Researcher: Which surface does this minibinder cover on its target, the C-terminal region of a possible Bacillus transposase?

Target: MHYTYEMHVSQMKKQSTTTSNALSCDLGVDRLVSCVTNTGDTFLIDGKKLKSINQYFNKMIRNLQLKNVENGLSKRVVTNKMAALWHKRERQINGYISQAVGLLFKKVKEFDIDTIVVGYNTGWKQKSDMGKKNNQTFVQIPFHKLMAAIENKCVKEGIRFLKQEESYTSKASFLDKDPVPVWSKDDRPQYRFSGKRITRGLYQSKAGTCIHADINGALNTLQKSRVVELDDNLTVKTPILLEVQKRKAVASHIA

Starting binder: EEEVLVDIDKFQEYMDRMYEIADKYKDDGDKEEMIEEVLELFKGLDDKVKKRFLKIFKAMMKLR

Co-folded model of the target and the binder:
């Protein structure tokens, strides 16, 4: 009892008095990080170059396998050259993640963020499609590494970090104030949501108002976390896309 | 001519196990226990294979 009570009190103290400016992050493949603040500021960090790293890697592995077969090796072997490509890919992924976190924290400083909420779905994602047709892009993206990098930077910068379970955040309408339930395999009532994703990047509310679909998800994640009260009349801005560039200035870094 | 390290099924198994170890120890500083698990995982592998796999594992562990 005392151990549990002390942990709850400590968590409440961190949450109650220092959260003035919160930023919610949803992690994804095409948009590596989709972000919204409790004041309605928004940005996306692009993930397409990371996706391209994976696509190139898979092409080169396939080409090496074909070359090995032409040279009399089994198609079922891994050669030193193939393993070196795996190593190169790991380094490229790490470099991209490091640069993406750097961009994120430039915005964290710009918006004077004191709390970062990152959405996660450990049971949900591991049960779906891991090791299937899309595994070359999804399974090969270590979202746990990205989340850990964000958390470590939060510790260094004195920023509060929270993981938020994100079931149904992409389906619920933030603008219509839909409840955002928690998924459970034991209790699965049919939920009805007021809006829908109508295109790849748009979520439409009941009244027909559209916001970026990933921003709708990030807003629901922020609401679900309860780290801050969101204004009922929050104006949600169109997100700015930030691109990751190694060793070059990011011209689209924005203002 | 091209140096074979392992078959693809074993490679996948090693990669999966290395990711599991990397994930298990992402949040703590118990590096001695992590090293013991990795050494046990690589037990019996040829030294050249161990060197290649260790490079991959070190890359998996970066940003931790």
């Amino acid at each position: 009892m005392h151990y549990t009570y002390e942990m709850h009190v400590s968590q409440m103290k961190k949450q109650s008095t220092t959260t003035s400016n919160a930023l919610s992050c949803d992690l994804g493949v095409d948009r590596l990080v989709s972000c919204v603040t409790n004041t309605g500021d928004t940005f996306l960090i692009d993930g397409k170059k990371l996706k391209s790293i994976n696509q190139y890697f898979n092409k080169m592995i396939r080409n090496l396998q074909l070359k090995n077969v032409e040279n009399g090796l089994s198609k079922r072997v891994v050669t030193n050259k193939m393993a070196a490509l795996w190593h190169k890919r790991e380094r490229q992924i790490n470099g991209y993640i490091s640069q993406a976190v750097g961009l994120l924290f430039k915005k964290v400083k710009e918006f004077d963020i004191d709390t970062i909420v990152v959405g996660y779905n450990t049971g949900w994602k591991q049960k779906s499609d891991m090791g299937k047709k899309n595994n070359q892009t999804f399974v090969q993206i270590p979202f746990h590494k990205l989340m850990a990098a964000i958390e470590n930077k939060c510790v260094k910068e004195g920023i509060r970090f929270l993981k938020q379970e994100e079931s149904y955040t992409s389906k619920a309408s933030f603008l219509d104030k839909d409840p955002v339930p928690v998924w459970s395999k034991d209790d699965r009532p049919q939920y009805r949501f007021s809006g829908k994703r109508i295109t790849r990047g748009l979520y439409q509310s009941k009244a027909g108002t559209c916001i970026h679909a990933d921003i709708n998800g990030a807003l629901n994640t922020l609401q679900k976390s309860r780290v801050v009260e969101l204004d009922d009349n929050l104006t949600v801005k169109t997100p700015i896309l930030l691109e990751v560039q190694k060793r070059k200035a990011v011209a689209s870094h924005i203002a | 001519e091209e140096e074979v390290l392992v078959d693809i099924d074993k490679f996948q198994e090693y990669m999966d196990r290395m990711y599991e170890i990397a994930d298990k120890y992402k949040d703590d500083g118990d590096k001695e226990e992590m090293i013991e698990e990795v050494l046990e995982l690589f037990k019996g592998l040829d030294d050249k294979v161990k060197k290649r796999f260790l490079k991959i594992f070190k890359a998996m562990m970066k940003l931790r």

Modeller: It covers a short target strand, Val77 to Thr79, and the following helix, which presents Trp86, His87 and Glu90. A binder strand pairs with the target's, and the binder's first and third helices lie alongside. All structures and binding effects here are computed, not measured.

Researcher: With the starting design as incumbent, what about serine in place of Leu5 and tyrosine in place of Asp23?

Modeller: Binder Leu5 pairs its backbone with target Val78 and rests against Thr79 and Asn80; Asp23 has no steady partner. The mutant ranks far lower, with no reliable placement on the target. Serine could keep the backbone pairing but offers little packing surface, though either swap may be responsible.

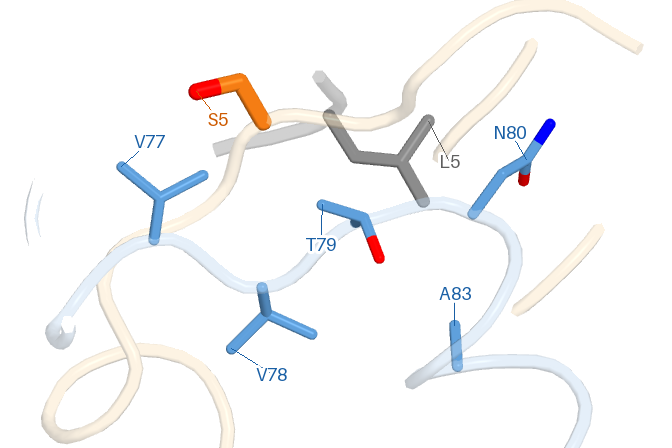
Serine in place of Leu5 near target Val78, Thr79 and Asn80, with the old side chain gray, the new orange and target residues blue. The close-ups each come from a single predicted structure, whose polar contacts are dashed; the discussion ignores those that don't recur across predictions.

Researcher: And leucine in place of Val6, phenylalanine in place of Ile8 and arginine in place of Phe11?

Modeller: Val6 pairs with target Val78, Ile8 lies against Arg76 and Val78, and Phe11 against Val78 and Trp86. Predicted binding is much worse, and no convincing complex emerges. A charge on that hydrophobic patch is one plausible cause.

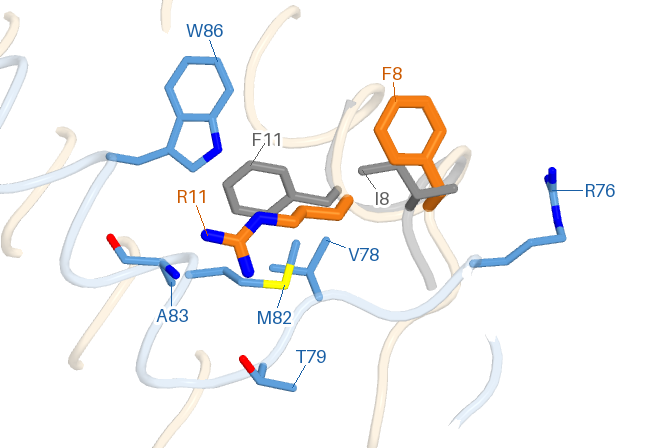
Phenylalanine in place of Ile8 and arginine in place of Phe11, near target Arg76, Val78 and Trp86.

Researcher: What of glutamine in place of Glu2, threonine in place of Leu5 and alanine in place of Lys55?

Modeller: Glu2 forms a salt bridge with target Lys81, Leu5 sits in the paired strand, and Lys55 meets His87. These swaps are predicted to destabilize the complex greatly, leaving its arrangement uncertain. Lost packing at positions 5 and 55 may contribute.

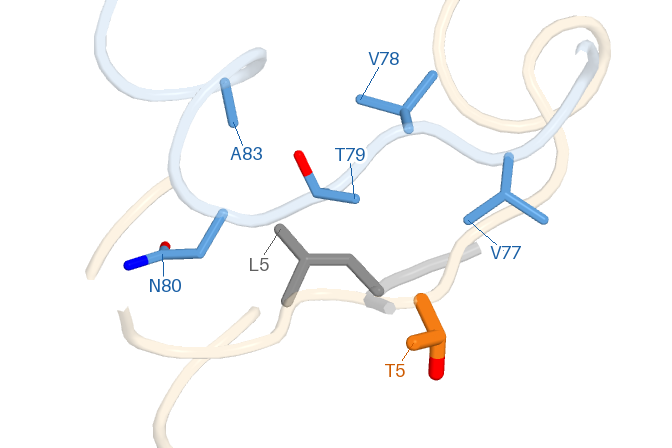
Threonine in place of Leu5, near target Val78, Thr79 and Asn80.

Researcher: Suppose we put valine in place of Ile8, leucine in place of Phe11 and phenylalanine in place of Met60?

Modeller: Ile8 and Phe11 flank target Val78, while Met60 leans on Glu90. This ranks far lower, without a dependable binding position. Shrinking both residues around Val78 may leave that patch underfilled.

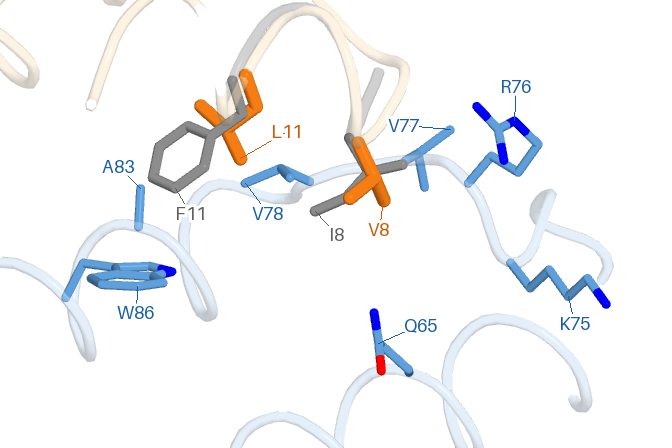
Valine in place of Ile8 and leucine in place of Phe11, near target Val78 and Trp86.

Researcher: How about serine in place of Leu5, glutamine in place of Asp9 and arginine in place of Tyr19?

Modeller: Leu5 rests on target Thr79 and Asn80, Asp9 forms a salt bridge with Arg76, and Tyr19 hydrogen-bonds to Glu90. The mutant is predicted to bind much worse and cannot be placed reliably. Losing strand packing and a charge pair together could explain it.

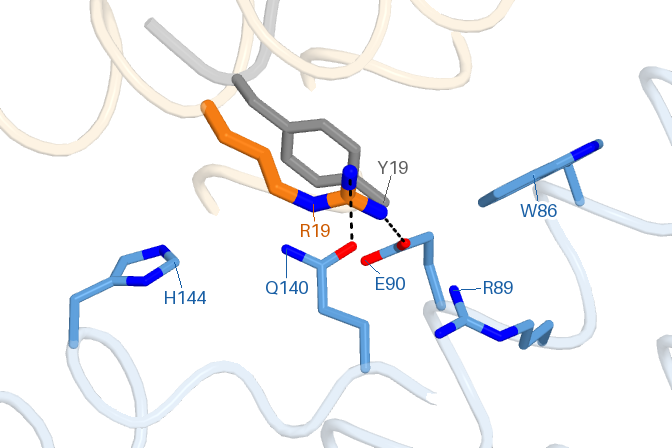
Arginine in place of Tyr19, near target Trp86, Arg89 and Glu90.

Researcher: And phenylalanine in place of Val6, tyrosine in place of Asp9 and leucine in place of Phe11?

Modeller: The original residues engage target Val78, Arg76 and Trp86. The combination ranks far lower, with no trustworthy arrangement. It removes both the acid facing Arg76 and the ring against Trp86, and either might matter.

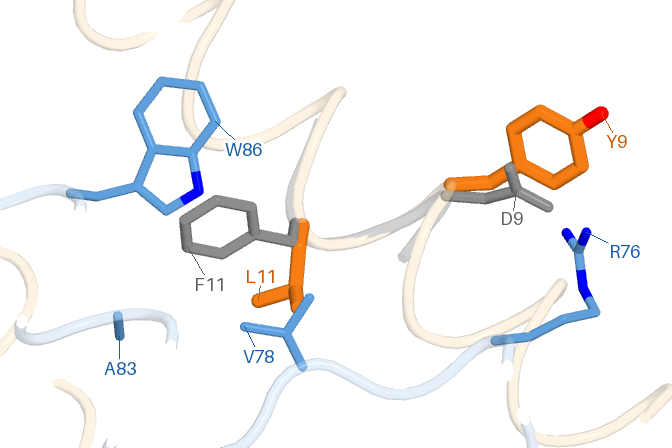
Tyrosine in place of Asp9 and leucine in place of Phe11, near target Arg76, Val78 and Trp86.

Researcher: What about glutamate in place of Asp27 and phenylalanine in place of Arg52?

Modeller: Asp27 makes no lasting contact; Arg52 hydrogen-bonds to target Asn80 and covers Ala83 and Ala84. Predicted binding is far worse, and the binder's position is unresolved. Phenylalanine is the likelier cause, since its side chain cannot make that bond.

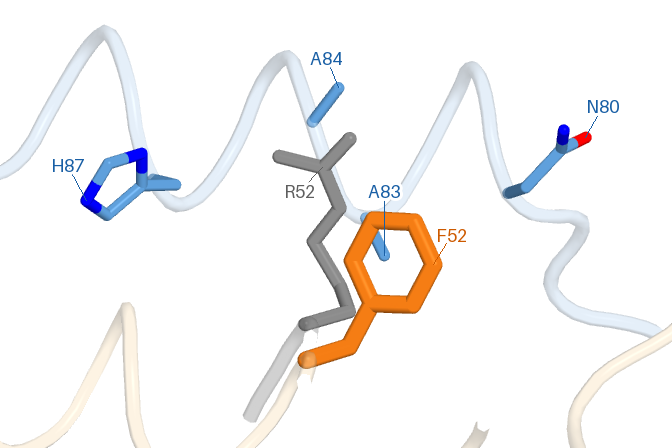
Phenylalanine in place of Arg52, near target Asn80, Ala83 and Ala84.

Researcher: And tyrosine in place of Phe11 with leucine in place of Lys55?

Modeller: Phe11 touches target Val78 and Trp86, and Lys55 lies along His87. The pair is predicted to destabilize the complex severely, and no clear docking remains. Tyrosine's hydroxyl may suit the nonpolar patch poorly, but the swaps cannot be separated.

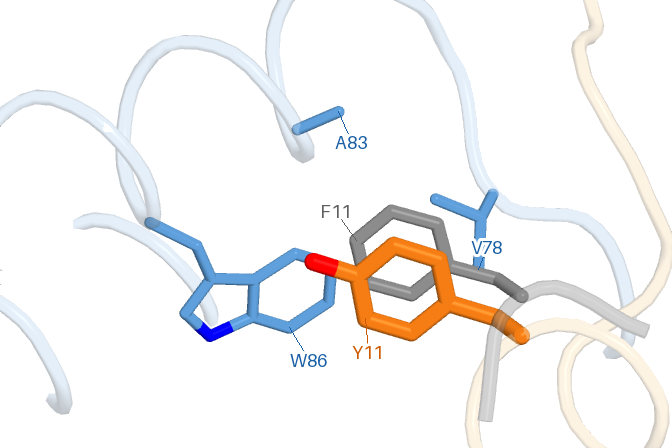
Tyrosine in place of Phe11, near target Val78, Ala83 and Trp86.

Researcher: What happens with tryptophan in place of Tyr19 and methionine in place of Leu54?

Modeller: Tyr19 touches and hydrogen-bonds to target Glu90; Leu54 has no steady partner. This mutant ranks higher and becomes the incumbent. Trp19 lies against target His144 and Lys145, while Met54 stays off the interface. Binder Ile8 also reaches Met130, and Lys26 bonds to Asn152. The gain may come from engaging more of the target.

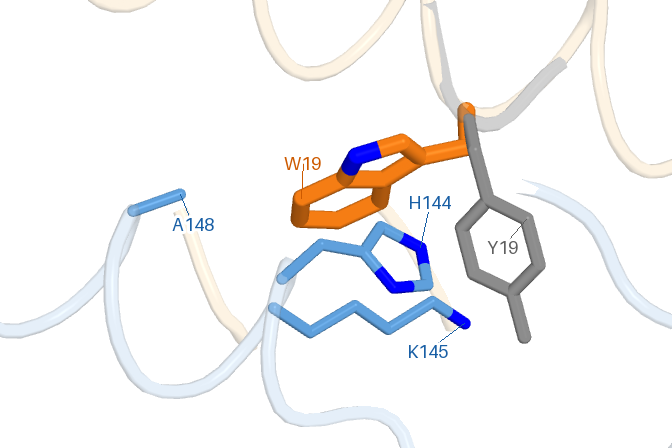
Tryptophan in place of Tyr19, near target His144, Lys145 and Ala148.

Researcher: Then aspartate in place of Glu2, methionine in place of Val6 and leucine in place of Met61?

Modeller: Glu2 contacts target Thr79, Asn80 and Lys81, Val6 pairs with Val78, and Met61 has no regular contact. The mutant is predicted to bind better, so it takes over as incumbent. Asp2 keeps the hydrogen bonds but loses the Lys81 salt bridge, Met6 keeps the pairing, and Leu61 gains no steady partner. Binder Phe11 picks up target Ala83, but other contacts disappear, so the improvement has no clear explanation.

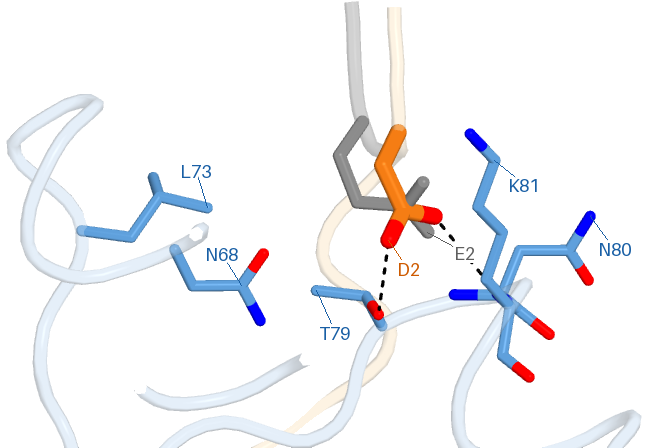
Aspartate in place of Glu2, near target Thr79, Asn80 and Lys81.

Researcher: How about serine in place of Asp7, leucine in place of Met15 and glutamine in place of Met18?

Modeller: Asp7 grazes target Arg76 and Val77, Met15 rests on Trp86, and Met18 has no steady contact. The ranking is essentially unchanged, and the incumbent stays. Leu15 still covers Trp86, while Ser7 and Gln18 remain peripheral, which may explain the tolerance.

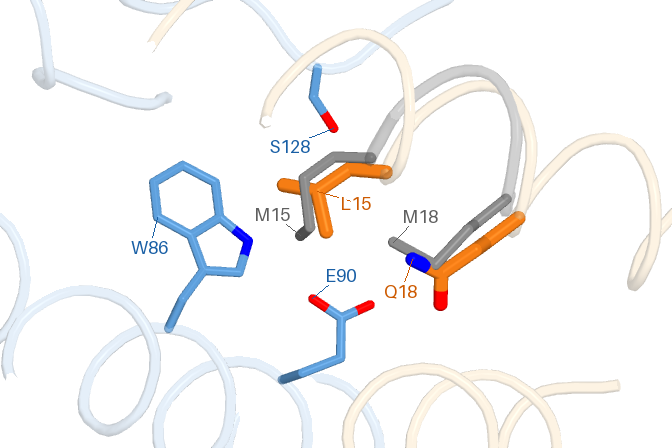
Leucine in place of Met15 and glutamine in place of Met18, near target Trp86, Glu90 and Ser128.

Researcher: And leucine in place of Ile8, isoleucine in place of Lys26 and tyrosine in place of Asp27?

Modeller: Ile8 touches target Arg76, Val78 and Met130, Lys26 touches Asn152, and Asp27 has no stable partner. These swaps are predicted to stabilize the complex and are carried forward. The binder shifts: Leu8 trades Met130 for Trp86, Ile26 meets His144 and Lys145, and Tyr27 meets Lys125 and His144. Binder Trp19 moves onto target Pro142, and Asp23 hydrogen-bonds to His144. Nonpolar side chains plausibly suit the histidine ring and lysine stems, though no swap earns the credit alone.

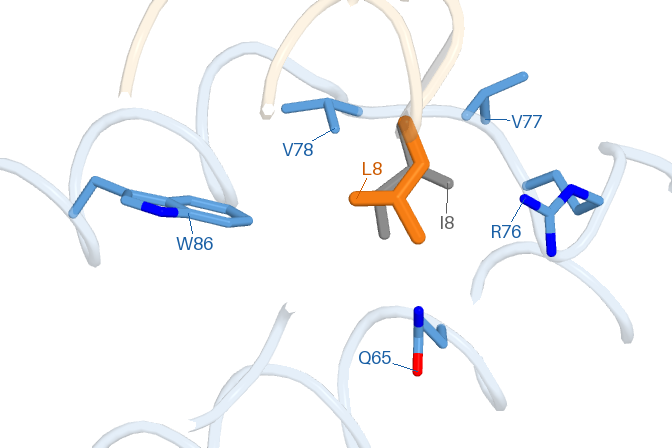
Leucine in place of Ile8, near target Arg76, Val78 and Trp86.

Researcher: What of alanine in place of Lys10, leucine in place of Met15 and aspartate in place of Lys62?

Modeller: Lys10 has no steady contact, Met15 lies on target Trp86, and the backbone of Lys62 bonds to Lys145. This ranks lower, so the incumbent holds. Leu15 retains Trp86, but Asp62 only brushes Asn94 and Lys145. Binder Ile26 loses His144 and Lys145, and Tyr27 loses Lys125, suggesting that this end of the interface loosens.

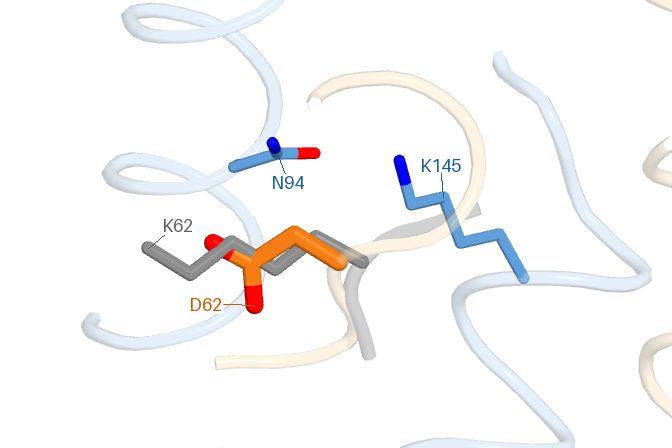
Aspartate in place of Lys62, near target Asn94 and Lys145.

Researcher: And glutamate in place of Asp2, tyrosine in place of Trp19 and proline in place of Lys48?

Modeller: Asp2 bonds to target Thr79, Asn80 and Lys81, Trp19 covers Ser128 and Pro142, and Lys48 sits off the interface. Predicted binding is about the same, and the incumbent remains. Glu2 keeps its bond to the Lys81 backbone, and Tyr19 bonds to Glu90 and touches Val139. Neither earlier swap at positions 2 and 19 appears essential here.

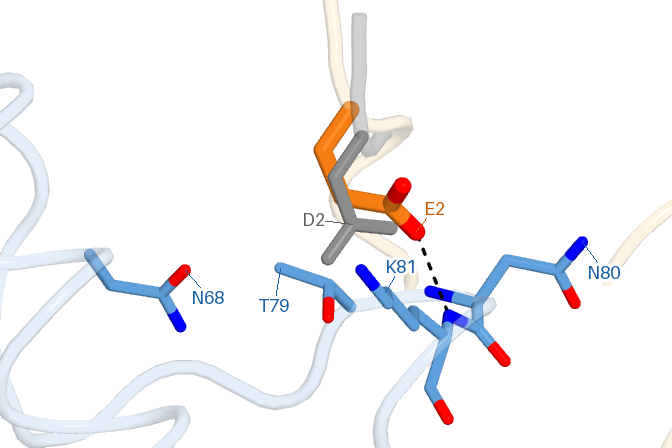
Glutamate in place of Asp2, near target Thr79, Asn80 and Lys81.

Researcher: What about leucine in place of Phe11, glutamate in place of Asp23 and glutamine in place of Arg52?

Modeller: Phe11 covers target Val78, Ala83 and Trp86, Asp23 bonds to His144, and Arg52 spans Asn80, Ala83 and Ala84. The mutant is predicted to bind worse and is set aside. The binder shifts, with Leu11 losing Ala83, Glu23 losing His144, and Gln52 keeping the Asn80 bond but losing Ala84. Several small losses of fit probably add up.

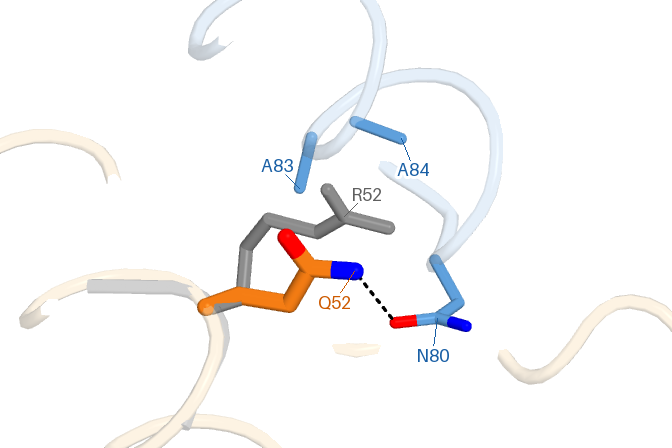
Glutamine in place of Arg52, near target Asn80, Ala83 and Ala84.

Researcher: And tryptophan in place of Asp9, histidine in place of Trp19 and isoleucine in place of Leu61?

Modeller: Asp9 pairs with target Arg76, Trp19 rests on Ser128 and Pro142, and Leu61 skims Lys145. It ranks far lower, leaving the incumbent in place. Trp9 and Ile61 find no steady partner, and His19 only bonds to Glu90. Binder Leu8 loses Trp86, and Tyr27 loses Lys125 and His144. The missing salt bridge and smaller ring may both contribute.

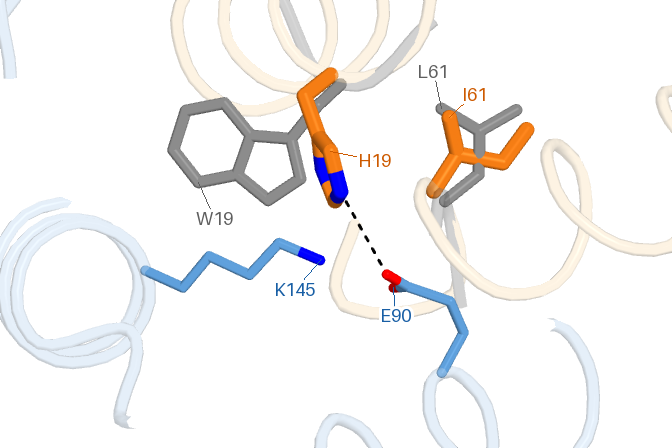
Histidine in place of Trp19 and isoleucine in place of Leu61, near target Glu90 and Lys145.

Researcher: Which design comes out best overall?

Modeller: The incumbent, which carries Asp2, Met6, Leu8, Trp19, Ile26, Tyr27, Met54 and Leu61. It ranks far higher than the start, with a confidently predicted interface.

Final binder: EDEVLMDLDKFQEYMDRMWEIADKYIYDGDKEEMIEEVLELFKGLDDKVKKRFMKIFKAMLKLR

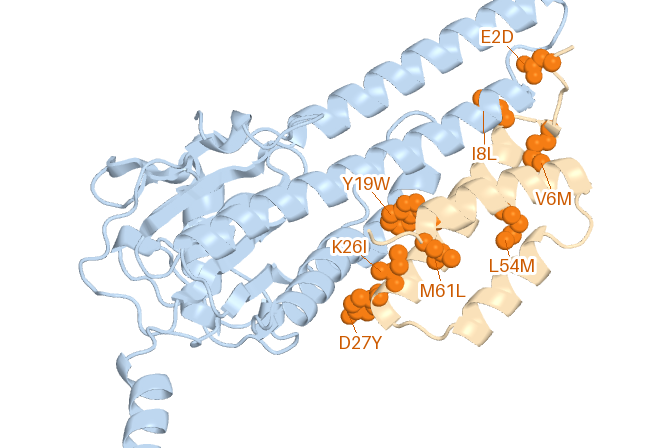
The final complex, with the target pale blue, the binder pale orange and side chains that differ from the start as orange spheres.

Researcher: What does this target want from a binder?

Modeller: The predictions favor a strand paired with target Val78, with Leu5 packing beside it and an acid at binder position 2 near Thr79 and Lys81. Hydrophobic Leu8, Phe11 and methionine or leucine at 15 cover the patch around target Val78 and Trp86. Binder Asp9 supplies a charge for Arg76, and Arg52 a long hydrogen-bond donor for Asn80. Farther along, they favor tryptophan or tyrosine at 19, with Asp23, Ile26 and Tyr27 around target His144.

They disfavor small polar residues at binder position 5, removing the acid at 9, and replacing Phe11 or Arg52. Those swaps always come with others, so each warning is an inference.